# Antibody Fv designs against a Corynebacterium DUF4333 domain-containing protein

Target: MRRRLMPAVLAGTLLVSGLSGCSLFGSSVSQDEVEDIISDKVGEAEDVRCKGDLEGEEDAKQTCAIQREDGDWLEFDIVVTKVDGDTVEFEPEDEQTPLDGEPDY

Starting Fv, each chain numbered sequentially: VH: QVQLVQSGAEVKKPGASVKVSCKASGYSLLFYEIHWVRQAPGQGLEWMGWISPFKGKTNYTQMFQGRVTMTRDTSISTAYMEVSRLRSDDTAVYYCARYLAFFFVNSERQVWGKGTTVTVSS VL: QSALTQPPSASGSPGQSVTISCTGTSSDLGDDASLSWYQQHPGKAPKLMIYEASKRASGVPDRFSGSKSGNTASLTVSGLQAEDEADYYCSSFPGDDVLVFGGGTKLTVL

The two are predicted to dock like this:
Amino acid sequence: MRRRLMPAVLAGTLLVSGLSGCSLFGSSVSQDEVEDIISDKVGEAEDVRCKGDLEGEEDAKQTCAIQREDGDWLEFDIVVTKVDGDTVEFEPEDEQTPLDGEPDY
Amino acid sequence: QVQLVQSGAEVKKPGASVKVSCKASGYSLLFYEIHWVRQAPGQGLEWMGWISPFKGKTNYTQMFQGRVTMTRDTSISTAYMEVSRLRSDDTAVYYCARYLAFFFVNSERQVWGKGTTVTVSS
Amino acid sequence: QSALTQPPSASGSPGQSVTISCTGTSSDLGDDASLSWYQQHPGKAPKLMIYEASKRASGVPDRFSGSKSGNTASLTVSGLQAEDEADYYCSSFPGDDVLVFGGGTKLTVL
């Protein structure tokens, strides 16, 4: 795991939007991109689902769920901690909630 | 509030093993690395290694390769550190600490346990 | 022996300033983002004071400041108070998933 050389650019960048060649003012992270980033950071999750996009503004939140290796699901929020040009950095909030099965999103 | 609650003090003989627990309270263990750091009496901080709880990936300092095992049980938000073949110079306070595992390296969100004293004496 | 070198002790009188150095190779000290300072009072766990070389952790007084120049990091404590008497450690995360601590500095307030 390379902490500073990879995460600030690759993990925090919008892979799709960064590749589009457009300047991204008021950047947001698409649902698919958020899900991919979370899965990568935990070491390839079984599944990650988020309710929607993550707005590229400090303190913006999104609700996601992650499937563990045993098939159980945990729901948690993510929060944007830094926006720096095209880079949106976010992290999970401390509280997670076990779900009774697959998320309904 | 967010806390890491460690198991109580242990007294062991040389050659034994010790397993220290570190229970997360107020958050899930799942998304943050747990580092283990020890401190012998009157000495400095010595990093032992870390565990990434989601899939249980570990990284140990060379000094402890083959003698330390770090594990976790995410269903009860608890990390464990076990040292085998204890020697008198393993007498120390053992800390667990939560470090950010996500793609941010923002160490402000660190949380430290209060430490577990392990005494190894014949 | 620690890869990060600190003086074993430092001292100052109340109201004065003290600077504690932390020196290593460029690879051991890392970049600014990987560098932290901790305060430890006797019998207590280490407390994060400075992260990313110069940013104060939440609740840390502004009389604590950090800097890094070349292969030397510095923690400066100004306006010394009795409560600042503690051990201080620099720490680095130099990019191989390895955490490094300095040997520690005992700060005495005279």
């Amino acid at each position: 795991m390379r902490r500073r050389l990879m995460p600030a650019v690759l993990a925090g960048t919008l892979l799709v939007s960064g590749l589009s060649g457009c300047s991204l003012f008021g950047s947001s992270v698409s649902q698919d991109e958020v899900e991919d980033i979370i899965s990568d950071k935990v070491g390839e999750a079984e599944d990650v689902r988020c309710k929607g996009d993550l707005e590229g503004e400090e303190d913006a939140k999104q609700t996601c769920a992650i499937q563990r290796e045993d098939g159980d699901w945990l729901e948690f929020d993510i929060v944007v901690t830094k926006v720096d040009g095209d880079t949106v950095e976010f992290e999970p909030e401390d509280e997670q909630t076990p779900l009774d099965g697959e998320p309904d999103y | 509030q967010v806390q890491l609650v460690q198991s109580g003090a242990e007294v062991k003989k040389p050659g034994a093993s010790v397993k220290v627990s570190c229970k997360a309270s107020g958050y899930s263990l799942l998304f943050y690395e747990i580092h283990w750091v020890r401190q012998a009496p009157g000495q400095g901080l010595e990093w032992m290694g870390w565990i990434s709880p989601f899939k249980g990936k570990t990284n140990y300092t060379q000094m402890f390769q083959g003698r330390v095992t770090m594990t976790r049980d995410t269903s009860i938000s608890t990390a464990y550190m076990e040292v085998s073949r204890l020697r008198s110079d393993d007498t120390a306070v053992y800390y667990c600490a939560r470090y950010l595992a996500f793609f941010f390296v923002n160490s402000e969100r660190q949380v430290w346990g209060k430490g577990t004293t392990v005494t190894v004496s014949s | 022996q620690s890869a990060l070198t600190q003086p074993p002790s430092a001292s100052g009188s109340p109201g004065q300033s003290v600077t504690i150095s932390c020196t290593g190779t460029s690879s051991d000290l890392g970049d600014d983002a990987s560098l932290s300072w901790y305060q430890q009072h006797p019998g207590k766990a280490p407390k994060l004071m400075i992260y990313e070389a110069s940013k104060r952790a939440s609740g840390v007084p502004d009389r604590f400041s950090g800097s890094k120049s070349g292969n030397t990091a510095s923690l400066t404590v100004s306006g010394l108070q009795a409560e600042d008497e503690a051990d201080y450690y620099c720490s680095s995360f130099p990019g191989d998933d390895v955490l490094v601590f300095g040997g520690g500095t005992k700060l005495t307030v005279l």

All structures and binding effects here came from computation rather than measurement.

## CDR-H3 and CDR-H1

Through H:Ser28→Thr, H:Phe103→Ser and H:Val105→Gly (H: marks the heavy chain and L: the light; target residues have no prefix), predicted affinity rose. In CDR-H1, H:Thr28 kept the serine's hydrogen bond to Gln96. In CDR-H3, H:Ser103 gave up packing against Ala11, Gly12, Glu89 and Phe90, and H:Gly105 lost a glancing contact with Arg4. The binder shifted, bringing H:Phe102 onto Val42. Smaller side chains may have let the loop settle, though no substitution could be credited alone. This candidate became the baseline.

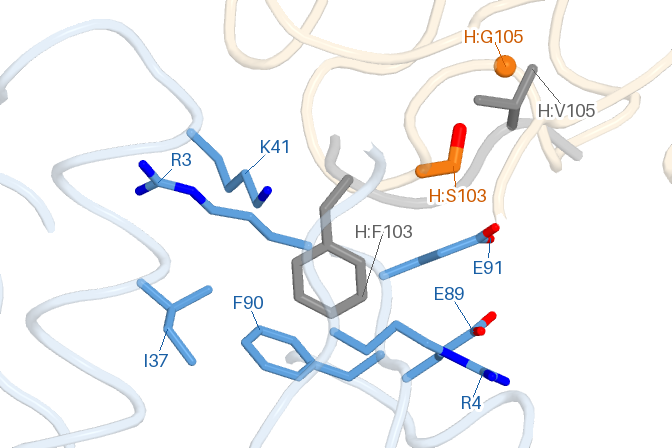
H:Phe103→Ser and H:Val105→Gly near Arg4, Glu89, Phe90 and Glu91, with old side chains gray, new ones orange and target residues blue. Dashes in these pictures mark polar contacts in a single prediction; only those that persist from model to model count as bonds in the text.

H:Glu33→Tyr improved predicted binding again and was kept. The glutamate had made no lasting contact, whereas the tyrosine hydrogen-bonded to the backbone of Lys41. Its longer reach probably helped, as might removing a negative charge near an acidic target.

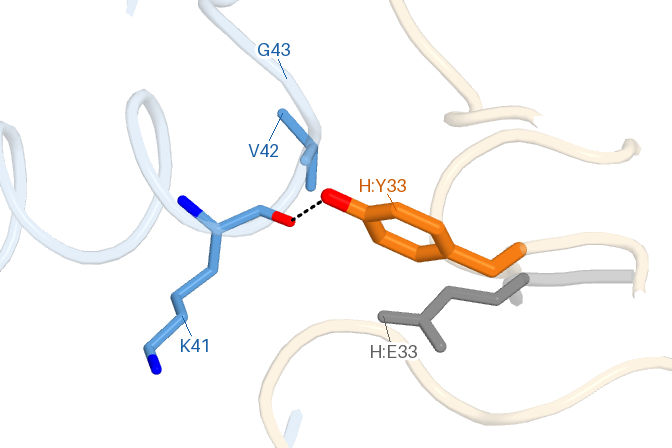
H:Glu33→Tyr with Lys41, Val42 and Gly43.

Following H:Tyr32→Phe and H:Phe104→Trp, modelled binding fell far below the baseline. Without the hydroxyl, H:Phe32 could not hydrogen-bond to Asp94. The bulkier H:Trp104 retained Lys41 but lost Met6 and Glu89, and the H:Lys57 salt bridge to Glu44 broke. Either substitution could have been responsible.

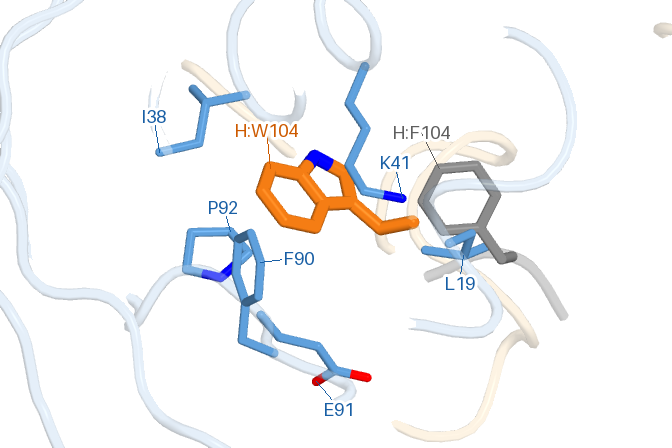
H:Phe104→Trp near Ile38, Lys41 and Phe90, with the old binder laid onto the new pose.

For H:Ala101→Val, the prediction was reduced binding. The alanine had rested on Val42; the valine lay against Lys41 instead, and H:Phe104 came off Met6. In this setting, the branched side chain seemed to displace the loop.

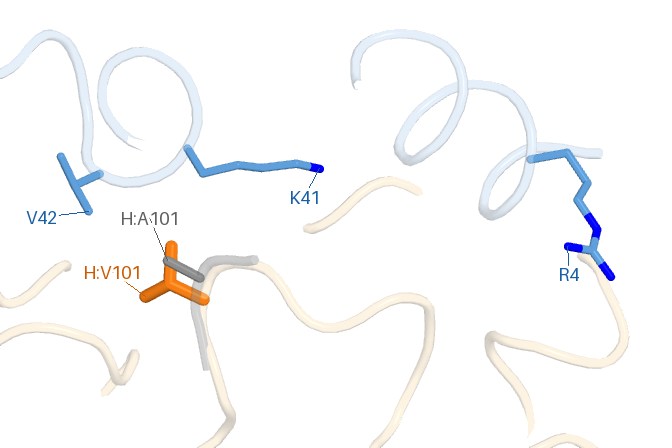
H:Ala101→Val with Arg4, Lys41 and Val42.

## CDR-H2 and the light-chain loops

With H:Ser52→His, H:Arg109→Leu and L:Asp96→Tyr, computed binding came out weaker than the baseline. The histidine engaged Val42 and the Lys41 backbone, where serine had only grazed Val42, and L:Tyr96 traded Arg4 for Val9. Leucine, however, could replace neither the arginine's salt bridges to Glu91 and Asp94 nor its hydrogen bond to the Pro92 backbone. H:Tyr32 and H:Tyr33 also lost their hydrogen bonds, and these polar losses probably outweighed the gains.

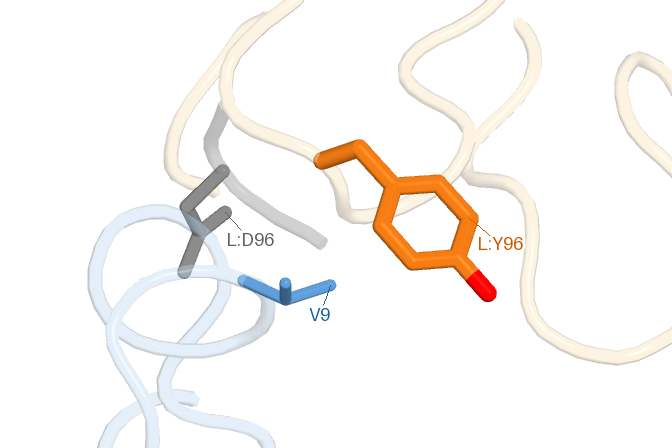
L:Asp96→Tyr beside Val9, with the old binder laid onto the new pose.

H:Ser52→Asn, H:Pro53→Ile and L:Leu29→Ile gave a binder predicted to be more potent, and all were carried forward. H:Asn52 only brushed Lys41, Val42 and Gly43, H:Ile53 lost the proline's contact with Val42, and L:Ile29 stayed clear of the target, like the leucine. The benefit may have been indirect: although H:Tyr33 lost its hydrogen bond, H:Lys55 now packed against Gly43, bonded to the Glu44 backbone and formed a salt bridge with Glu69.

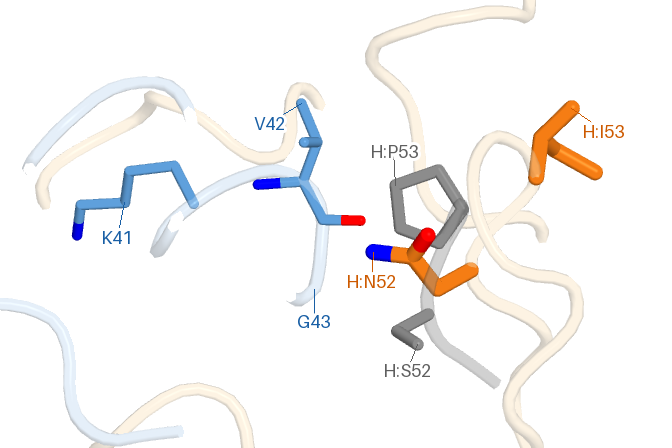
H:Ser52→Asn and H:Pro53→Ile with Lys41, Val42 and Gly43.

## The CDR-H3 tip and its flanking contacts

Through H:Phe102→Pro alone, predicted affinity dropped sharply. The phenyl ring had lain against Ile38, Lys41, Glu91 and Pro92. Proline held none of these, and H:Leu100 slipped off Pro92 too. The site apparently needed a projecting nonpolar side chain, and proline may also have distorted the backbone.

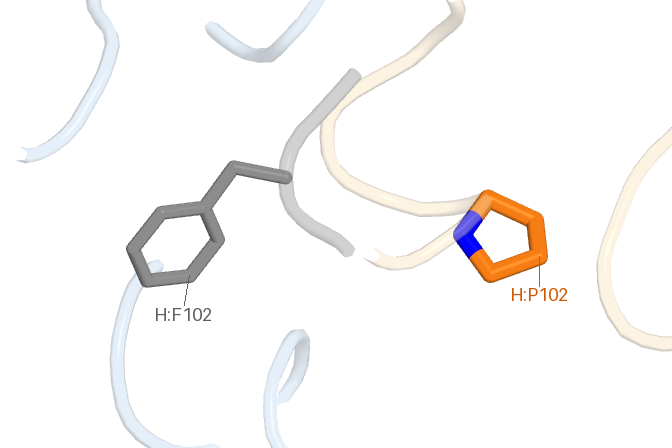
H:Phe102→Pro, with the old binder laid onto the new pose and no target residue near enough to draw.

Making H:Lys55→Met, H:Phe102→Leu and H:Gly105→Pro severely compromised modelled binding. Methionine lay along Gly43 and Glu44 but, being uncharged, lost the Glu69 salt bridge along with the backbone hydrogen bond. Leucine kept the phenylalanine's partners except Ile38. H:Pro105 lost the glycine's faint contact with Arg3 and may have stiffened the loop. Each was a plausible contributor.

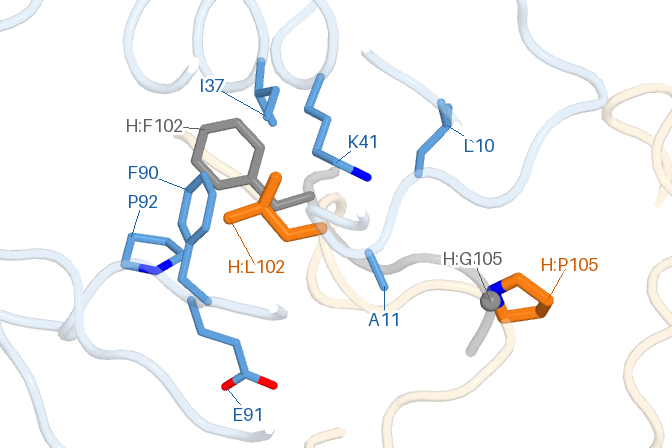
H:Phe102→Leu and H:Gly105→Pro near Ile37, Lys41, Glu91 and Pro92.

After H:Asn52→Tyr and H:Arg109→Lys, the target was predicted to be bound far less well. Tyrosine gained packing and a backbone hydrogen bond at Val42, but H:Lys55 lost Glu69 as the binder moved. H:Lys109 kept Asp94 and the Pro92 backbone while dropping Glu91, perhaps because an amine spans separate carboxylates less readily than arginine's broad guanidinium group.

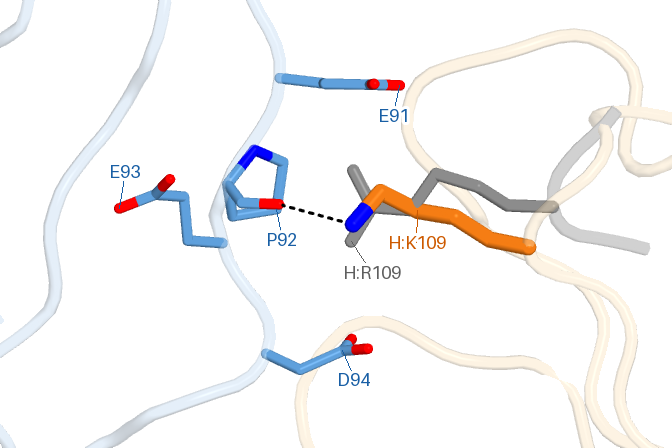
H:Arg109→Lys with Glu91, Pro92, Glu93 and Asp94.

The computed verdict on H:Phe102→Leu, L:Gly95→Ile and L:Asp96→Gln was reduced binding. Leucine kept Lys41 and Pro92, exchanged Ile38 and Glu91 for Phe90, and made a main-chain hydrogen bond with Met1. The CDR-L3 positions lost their fleeting contacts with the target's N-terminus. These mixed changes did not clearly explain the decline.

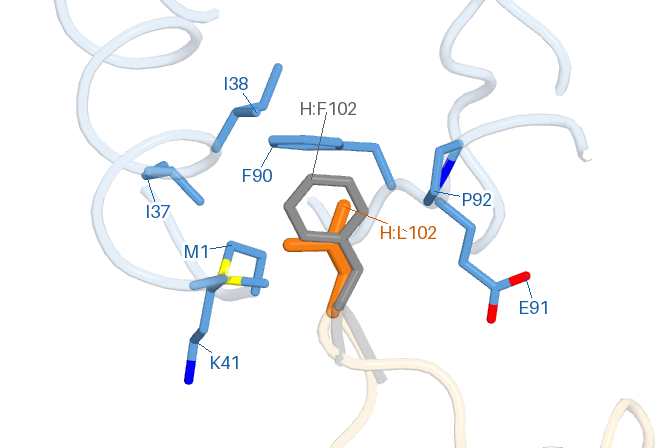
H:Phe102→Leu with Met1, Ile38, Lys41, Phe90 and Pro92.

With H:Ala101→Val and H:Phe102→Ile, predicted binding came out stronger, and the pair entered the baseline. Valine packed against Lys41 and Val42, where alanine had by now only skimmed Lys41. Isoleucine kept Lys41 and Pro92 while swapping Ile38 and Glu91 for Val42 and Phe90, and H:Ser107 gained a hydrogen bond to Glu91. Since the valine had been unfavorable earlier, it may have needed a smaller neighbor or the intervening CDR-H2 changes.

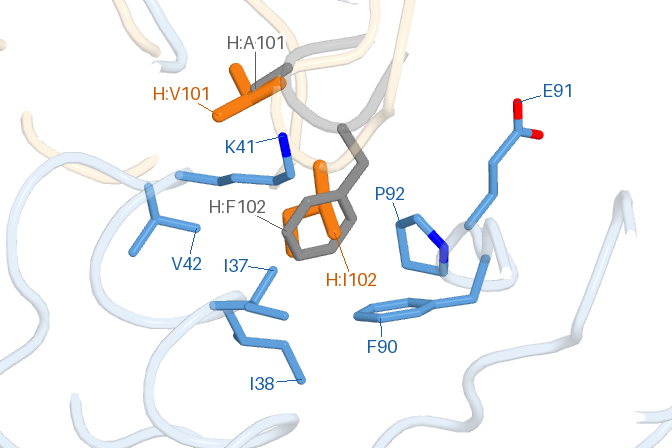
H:Ala101→Val and H:Phe102→Ile with Lys41, Val42, Phe90 and Pro92.

## Around the Lys41–Glu44 stretch

H:Lys55→Glu and L:Ala33→Gln rendered the binder far less potent in the prediction. Glutamate still touched Gly43 but lost the Glu44 backbone bond and the Glu69 salt bridge, and H:Ser107 let go of Glu91. Neither L:Ala33 nor L:Gln33 engaged the target, so the charge reversal beside acidic residues was the likelier cause.

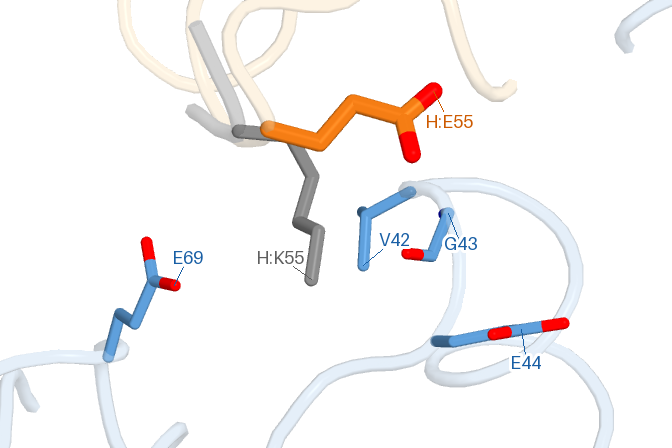
H:Lys55→Glu with Val42, Gly43, Glu44 and Glu69.

Through H:Gly105→Phe, computed affinity fell steeply. The ring found Met6, where glycine had no stable contact, but H:Ile102 left Val42, H:Ser103 lost its backbone hydrogen bond to Lys41, and H:Phe104 left Ile37. Glycine's small size or flexibility probably allowed those neighbors to seat properly.

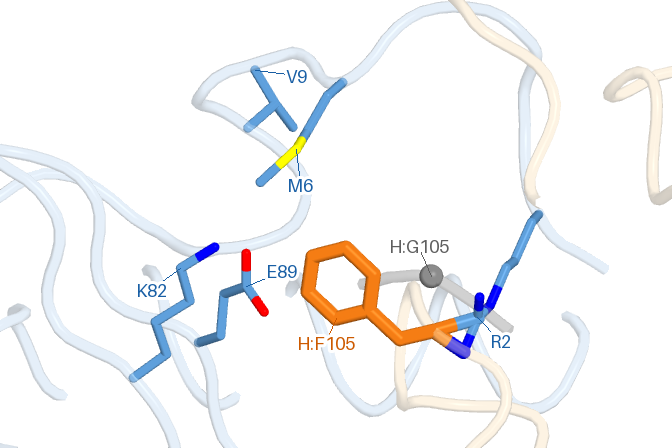
H:Gly105→Phe near Met6, Val9 and Glu89.

Introducing H:Ile102→Gln and H:Phe104→Tyr badly compromised predicted binding. Glutamine touched Lys41 and Glu91 but abandoned Val42, Phe90 and Pro92. H:Phe104 had nestled among Leu5, Ile37, Lys41, Glu89 and Phe90, whereas tyrosine merely grazed Met6. The H:Ser103 and H:Ser107 hydrogen bonds went too. Polar groups were probably costly to bury on this largely nonpolar patch.

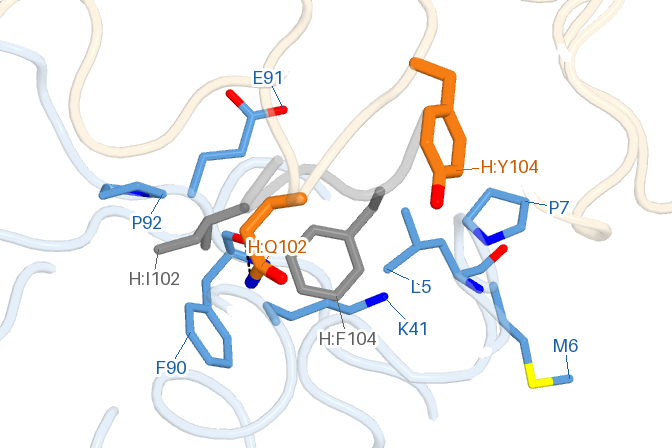
H:Ile102→Gln and H:Phe104→Tyr near Met6, Lys41 and Phe90, with the old binder laid onto the new pose.

Following H:Phe31→His, H:Ser103→Ala and L:Gly95→Lys, predicted binding was far poorer, and the complex could not be modelled reliably. Beforehand, H:Phe31 had packed among Val42, Ile66, Phe76, Pro92 and Gln96, H:Ser103 had made a backbone hydrogen bond with Lys41, and L:Gly95 had no steady partner. A polar histidine in that hydrophobic pocket was the natural suspect, but without a dependable pose this remained a guess.

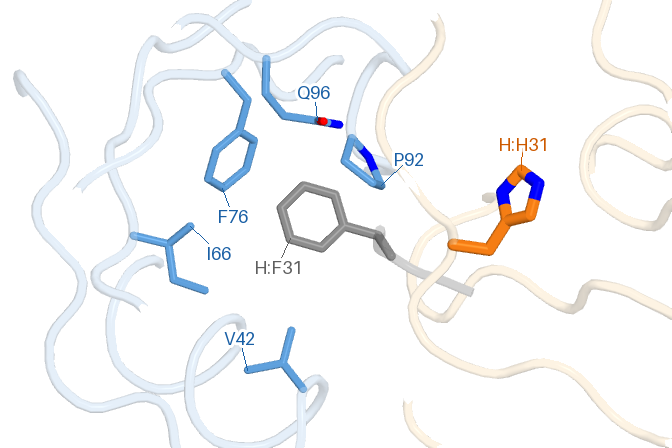
H:Phe31→His with Val42, Ile66, Phe76, Pro92 and Gln96, the variant laid onto the earlier design's pose.

## The resulting interface

The best design carried H:Ser28→Thr, H:Glu33→Tyr, H:Ser52→Asn, H:Pro53→Ile, H:Ala101→Val, H:Phe102→Ile, H:Phe103→Ser, H:Val105→Gly and L:Leu29→Ile. It was predicted to bind far better than the starting Fv, with a confidently modelled interface.

Final sequence: VH: QVQLVQSGAEVKKPGASVKVSCKASGYTLLFYYIHWVRQAPGQGLEWMGWINIFKGKTNYTQMFQGRVTMTRDTSISTAYMEVSRLRSDDTAVYYCARYLVISFGNSERQVWGKGTTVTVSS VL: QSALTQPPSASGSPGQSVTISCTGTSSDIGDDASLSWYQQHPGKAPKLMIYEASKRASGVPDRFSGSKSGNTASLTVSGLQAEDEADYYCSSFPGDDVLVFGGGTKLTVL

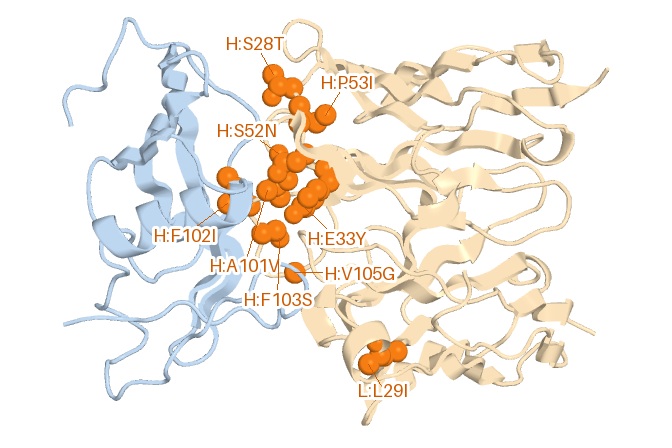
The whole final complex, with the target pale blue, the binder pale orange and side chains differing from the start as orange spheres.

The predictions favored a hydrophobic center supplied by the heavy chain. H:Phe31 and H:Phe54 covered Val42 and Ile66, while H:Val101, H:Ile102 and H:Phe104 together covered Ile37, Lys41, Val42, Phe90 and Pro92. Small residues at H:103 and H:105 appeared to let that loop fit.

Around this center, the models favored positive charges facing the target's acids: lysine at H:55 for Glu69, and arginine at H:109 for Glu91 and Asp94. Hydroxyl-bearing H:Thr28, H:Tyr32 and H:Ser107 added hydrogen bonds to Gln96, Asp94 and Glu91 respectively, and H:Asn52 ended up bonded to the Val42 backbone. The light chain offered little, and left like charges close together, L:Glu52 by Glu89 and L:Lys55 by Lys82.

The predictions argued most directly against proline at H:102 and a bulky ring at H:105. From combined substitutions, they also cautioned against polar groups at H:31, H:102 or H:104, and against replacing H:Lys55 or H:Arg109. New contacts with the target's N-terminal segment never made up for disturbing the central ones.